Designing a small binder for an HU family protein

The target is an HU family DNA-binding protein from Candidatus Saccharibacteria. Its site comprises helical surfaces, an intervening loop and nearby strands, and the binder is a helical miniprotein of 80 residues.

Target sequence: MTLKYKSVKLKNPAKPTEPAKYYARESESGRINLPELADNIARHSTTVSKTDIQAVLTILGEELASLLAKGHSVHLGELGYFHVTLKSKGVAEEKDVNPSLIEEAKVRFVAGSVLEKEIKNAKFEKAAEPKKETPTPKPGA

Starting binder: SRLVRAYERAFREGIAAARSPEERRRIERLQRSFREDIRRYGSSDGQALVQGMILLLLAVRSGLRPLARRLLAVVRRARS

Every structure and binding effect here is a model's estimate, presumably reasonable but never measured. Each round makes replacements in the binder's parent sequence, the best design so far, and is compared with it.

Problem 1. What does Tyr41His/Leu56Ile do?

Solution. Predicted binding is far weaker. In the parent, Tyr41 rests against target His75 and Leu56 against target Val56. The variant has no reliable placement, and this round cannot separate the two replacements.

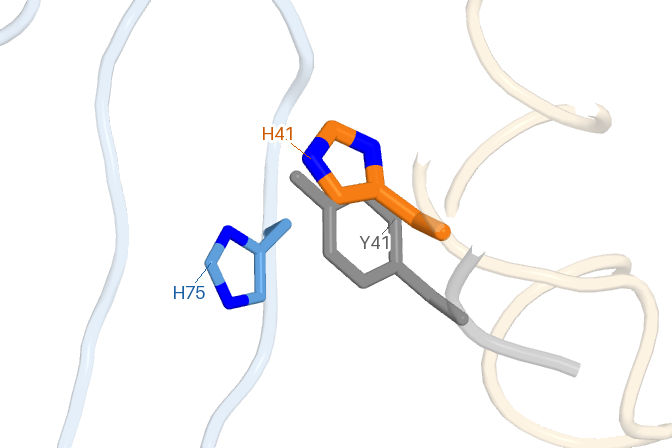
Tyr41His beside target His75, with the old side chain gray, the new one orange and target residues blue. In every panel, a dashed line is a polar contact in that particular model; the text goes by what most predictions agree on, which may be fewer bonds.

Problem 2. How does Met53Pro fare?

Solution. It ranks far lower, with no dependable bound structure. Met53, in the binder's third helix, lies across target Val56, Ile59 and Leu60. Proline lacks both that reach and a backbone NH, so it probably costs packing and distorts the helix.

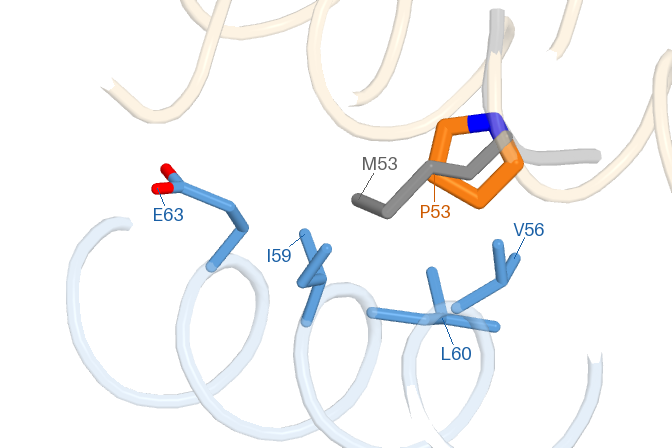
Met53Pro with target Val56, Ile59, Leu60 and Glu63.

Problem 3. What follows from Gly46Arg/Gln47Leu/Leu72Lys?

Solution. Predicted binding weakens greatly, and the model cannot settle on a placement. Gly46 and Gln47 sit close to target Leu67, while Leu72 packs against target Val48 and Asp52. Crowding at 46 or lost hydrophobic packing at 72 could be responsible, but neither is isolated.

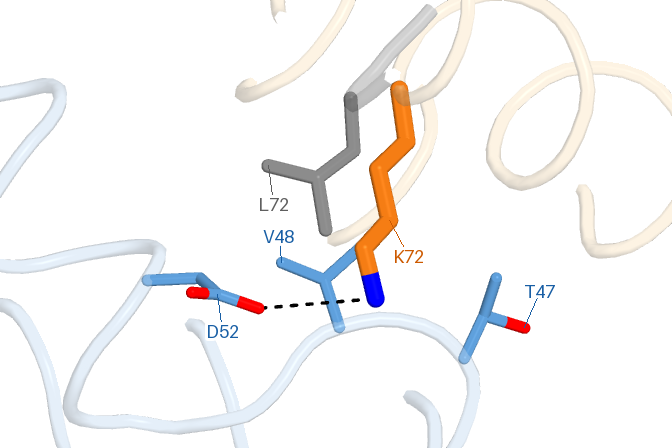
Leu72Lys with target Thr47, Val48 and Asp52.

Problem 4. What is the effect of Ile54Leu/Leu56Met/Arg61Met?

Solution. The rank is about the same, and the parent stays. Leu54 keeps target Leu76 and trades Leu60 for Leu79, while Met56 retains target Val56. Met61 keeps target His44, hydrogen-bonds to its backbone and reaches Ile41, but binder Val60 loses target Ile53. Gains and losses may cancel.

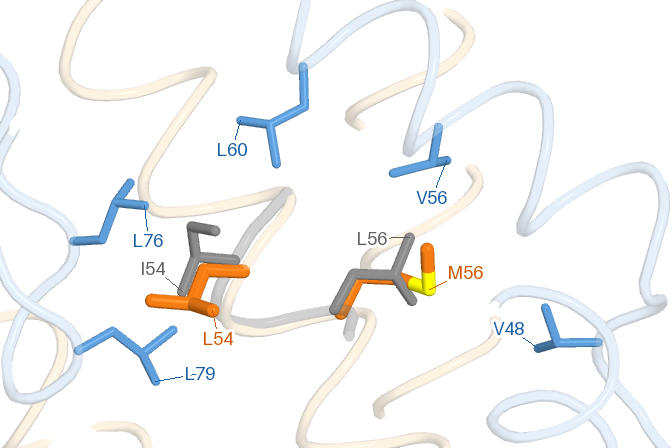
Ile54Leu/Leu56Met with target Val48, Val56, Leu60, Leu76 and Leu79.

Problem 5. What does Leu56Ile do alone?

Solution. It is predicted to weaken binding sharply, leaving no trustworthy placement. Isoleucine branches next to the backbone, which may suit this helical position against target Val56 less well than leucine or methionine. This replacement could account for round 1, so Tyr41His remains unjudged.

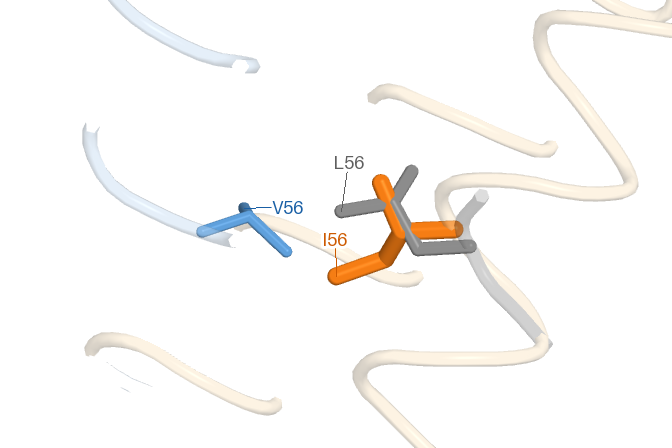
Leu56Ile beside target Val56.

Problem 6. How does Val50Ile/Arg79Leu compare?

Solution. It ranks higher and becomes the parent sequence. Ile50 keeps valine's contacts with target Leu60 and Glu63 and extends to Val74. Leu79 packs on target Ile59 as arginine does, while binder Leu56 loses target Val56. Fuller hydrophobic packing at 50 is a plausible cause, though the replacements come together.

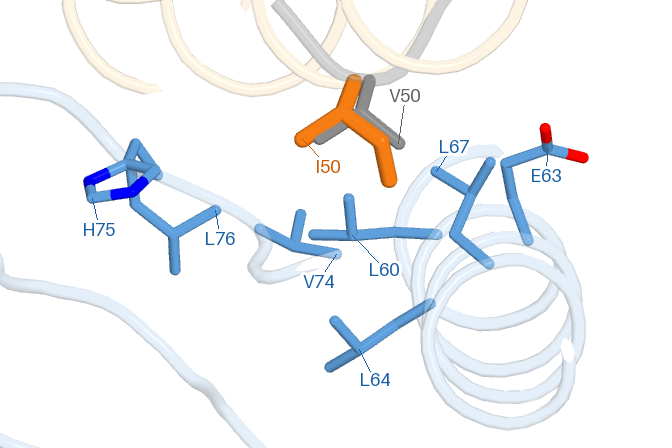
Val50Ile with target Leu60, Glu63, Leu64, Leu67, Val74, His75 and Leu76.

Problem 7. What happens with Asp37Phe/Gly46Leu/Ile50Leu?

Solution. Predicted binding is much weaker. Phe37 and Leu46, where the parent makes only glancing contact, now meet target His75 and Leu67 respectively, and Leu50 swaps target Val74 for Leu67. However, binder Gln47 loses its hydrogen bond to the target His75 backbone, and binder Leu57 and Val60 leave target Ile53. The added bulk may shift the whole helix.

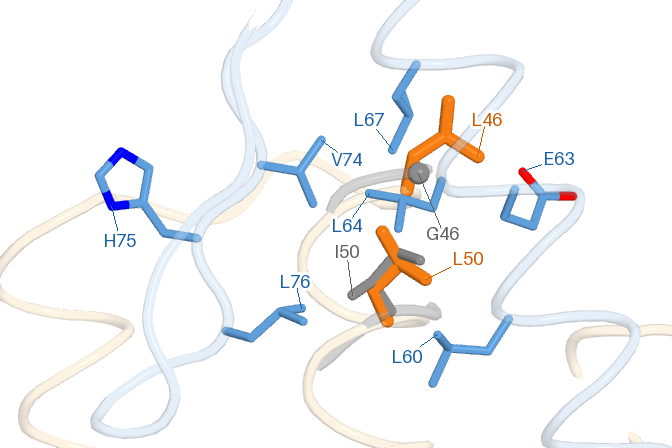
Ile50Leu/Gly46Leu with target Leu60, Glu63, Leu64, Leu67, Val74, His75 and Leu76.

Problem 8. What comes of Leu49His/Arg76Tyr/Leu79Arg?

Solution. The set is predicted to strengthen binding and is carried forward. Tyr76, in the fourth helix, exchanges a salt bridge with target Asp52 for a hydrogen bond and packing. His49 keeps target Glu63, and the restored Arg79 keeps target Ile59. Binder Gln51 gains a hydrogen bond to the target His75 backbone and binder Leu56 regains target Val56, although binder Arg69 loses target Thr47. No single replacement can take the credit.

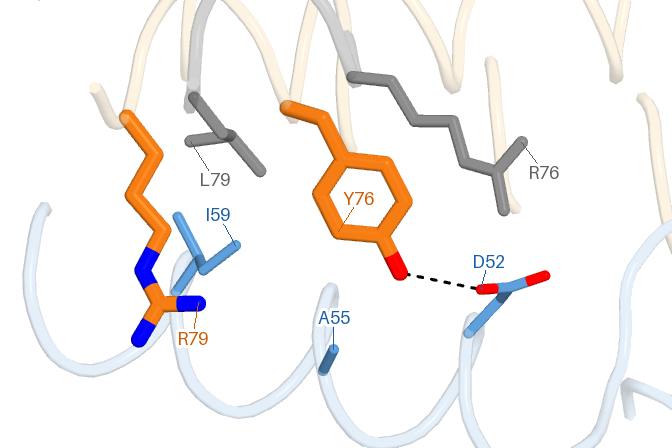
Arg76Tyr/Leu79Arg with target Asp52, Ala55 and Ile59.

Problem 9. How does Arg40Tyr/Arg61Phe/Leu72Tyr rank?

Solution. It ranks far lower and has no reliable bound arrangement. In the parent, Arg40 has no lasting contact, Arg61 lies against target His44, and Leu72 against target Val48 and Asp52. Aromatic rings may be too bulky at 61 or 72, but the cause is unresolved.

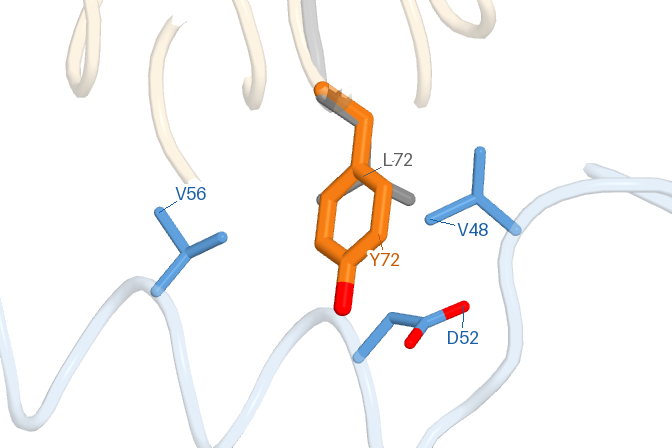
Leu72Tyr, laid onto the parent's pose, with target Val48, Asp52 and Val56.

Problem 10. What does Arg61Lys change?

Solution. Predicted binding is essentially unchanged, so the parent stays. Lysine gives up packing on target His44 and hydrogen-bonds to the backbone of target Asn40. Either long, positive side chain apparently finds a partner here.

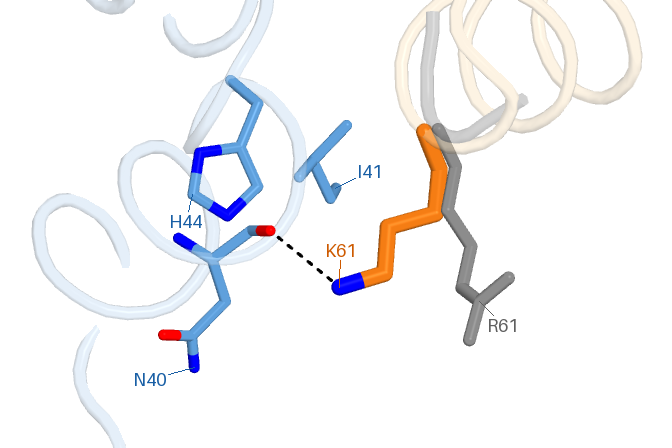
Arg61Lys with target Asn40, Ile41 and His44.

Problem 11. What is the result of Val60Asn?

Solution. Predicted binding is weaker. Valine nestles among target Ile41, Val48 and Ile53, whereas asparagine keeps only Val48. Binder Arg65 also loses its hydrogen bond to target Thr46, while binder Arg69 regains target Thr47. A polar amide probably suits this hydrophobic patch poorly.

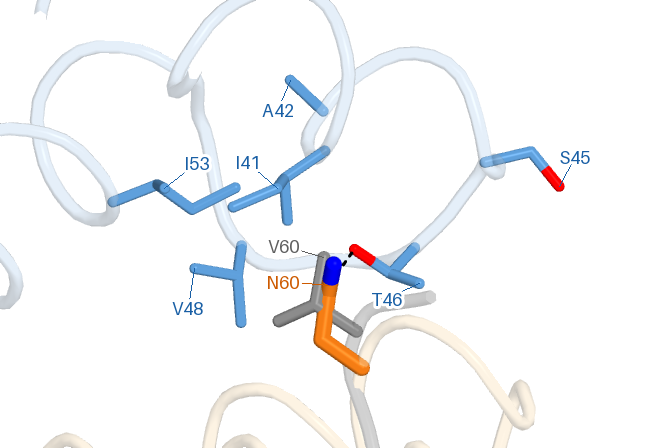
Val60Asn with target Ile41, Ala42, Ser45, Thr46, Val48 and Ile53.

Problem 12. How does Asp37Glu/Met53Gln/Leu56Met perform?

Solution. It ranks far lower. Glu37 moves onto target Gly77, and Met56 keeps target Val56. Gln53 retains methionine's partners and adds a hydrogen bond to the target Leu60 backbone. The contacts do not explain the drop, though burying a polar amide at 53 may be costly.

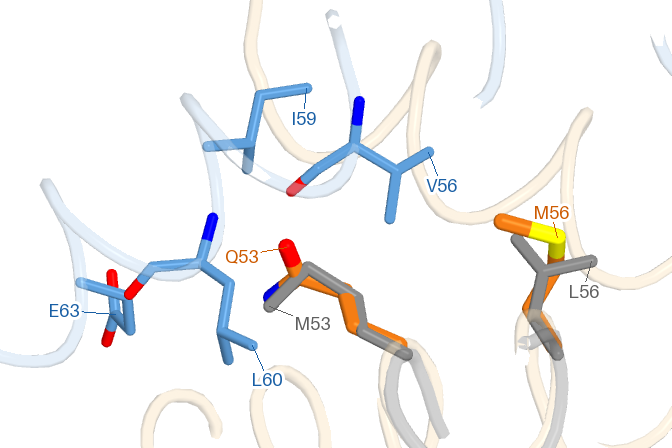
Met53Gln/Leu56Met with target Val56, Ile59, Leu60 and Glu63.

Problem 13. What does Glu36Arg/Ile50Val/Tyr76Arg do?

Solution. It ranks about level with the parent, which is retained. Arg36 only brushes target Glu78, and Arg76 restores the salt bridge to target Asp52. Val50 keeps target Leu60 and Val74 but loses Glu63, Leu64 and Leu67, which Ile50 reaches in this parent; binder Ile54 picks up target Leu60. Neither Ile50 nor Tyr76 appears indispensable.

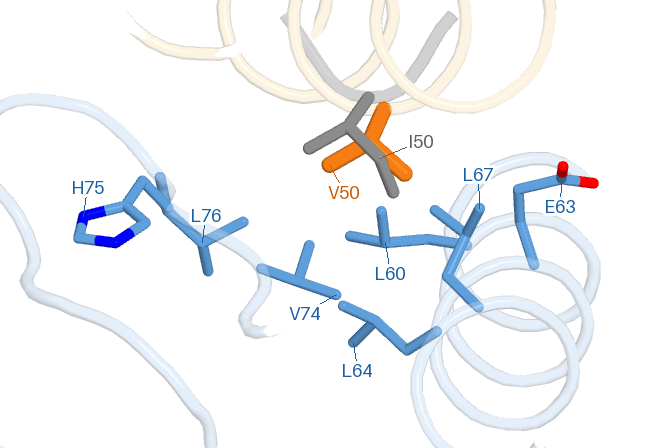
Ile50Val with target Leu60, Glu63, Leu64, Leu67, Val74, His75 and Leu76.

Problem 14. What about Ile50Pro/Arg65Lys?

Solution. Predicted binding hardly moves, and the parent stays. Pro50 keeps only target Leu67 and Val74, but binder Met53 and Ile54 pick up target Glu63 and Leu60, perhaps compensating. Lys65 preserves the hydrogen bond to target Thr46 without packing on Thr47, and binder Gln51 loses its bond to target His75. Proline may be easier to accommodate here than at 53, being nearer the helix's start.

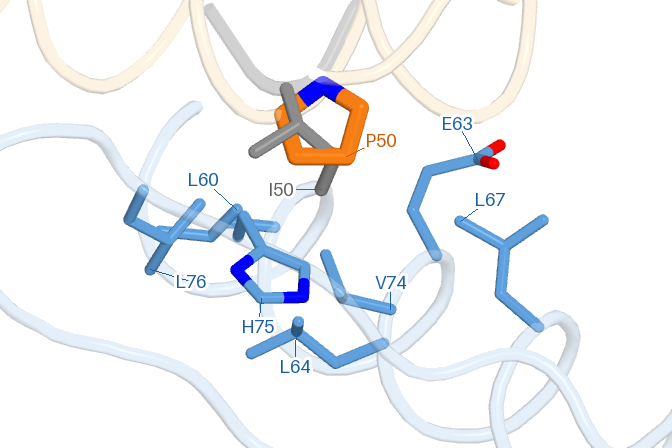
Ile50Pro with target Leu60, Glu63, Leu64, Leu67, Val74, His75 and Leu76.

Problem 15. What is the effect of Gln51Leu?

Solution. Predicted binding is stronger, and this becomes the parent sequence. Glutamine's hydrogen bond to the target His75 backbone gives way to packing on target Leu76, and binder Ile54 gains target Leu79. Covering these hydrophobic strand residues seems worth more than the lost bond.

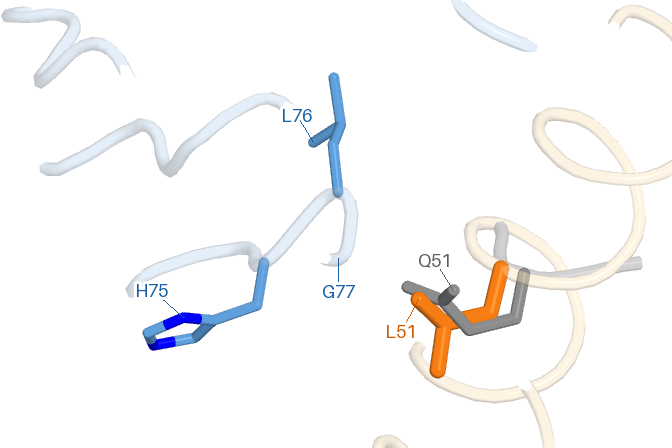
Gln51Leu with target His75, Leu76 and Gly77.

Problem 16. How does Leu57Phe/Arg61Gln/Arg65Asn compare?

Solution. The rank is about the same, so the parent stays. Phe57 adds target Ile41 to Ile53, Val56 and Leu57, and Asn65 hydrogen-bonds to target Thr47 as well as Thr46. Binder Val75 gains target Val56. These gains may be offset as Gln61 loses target His44 and binder Arg79 loses a salt bridge to target Glu62.

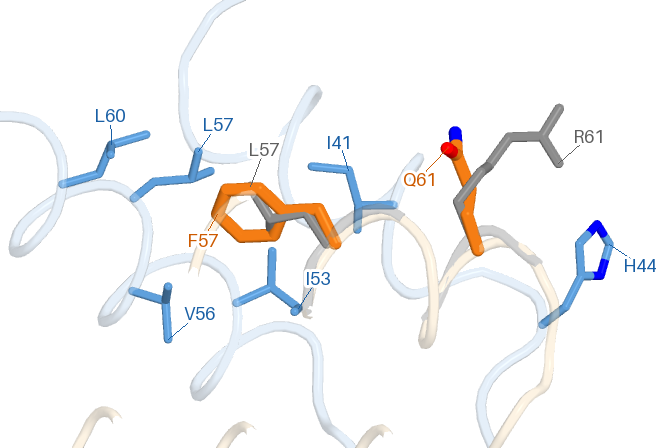
Leu57Phe/Arg61Gln with target Ile41, His44, Ile53, Val56, Leu57 and Leu60.

The best design comes from round 15 and carries Leu49His/Val50Ile/Gln51Leu/Arg76Tyr. It ranks far higher than the start, with a confidently modelled interface.

Final binder: SRLVRAYERAFREGIAAARSPEERRRIERLQRSFREDIRRYGSSDGQAHILGMILLLLAVRSGLRPLARRLLAVVYRARS

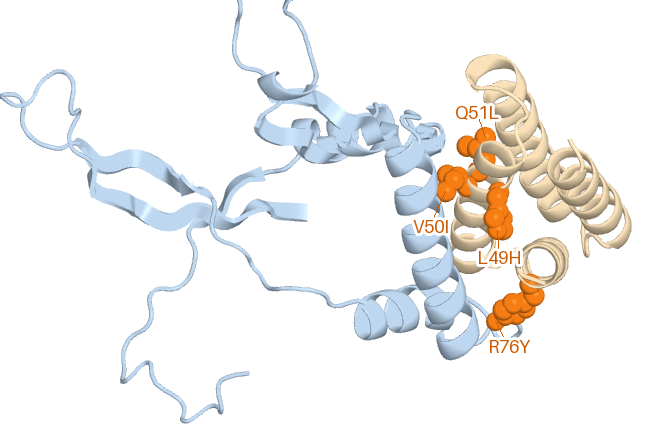
The final complex, with the target pale blue, the binder pale orange and side chains that differ from the start as orange spheres.

The predictions favor a hydrophobic face on the binder's third helix. Met53, Leu56, Leu57 and Val60 cover the target's helical patch around Ile41, Ile53, Val56 and Leu60. Leu51 and Ile54 reach target Leu76 and Leu79, while position 50 accepts isoleucine, valine or proline beside target Val74. On the fourth helix, Leu72 rests on target Val48.

Around this core, the predictions allow varied polar partners: binder arginine or lysine at 61 near target His44, a hydrogen-bond donor at 65 for target Thr46, and tyrosine or arginine at 76 for target Asp52. They disfavor proline at binder position 53, isoleucine at 56 and asparagine at 60. Glutamine at 53, bulk at 46, and lysine or tyrosine at 72 also merit caution, though each is seen only alongside other replacements.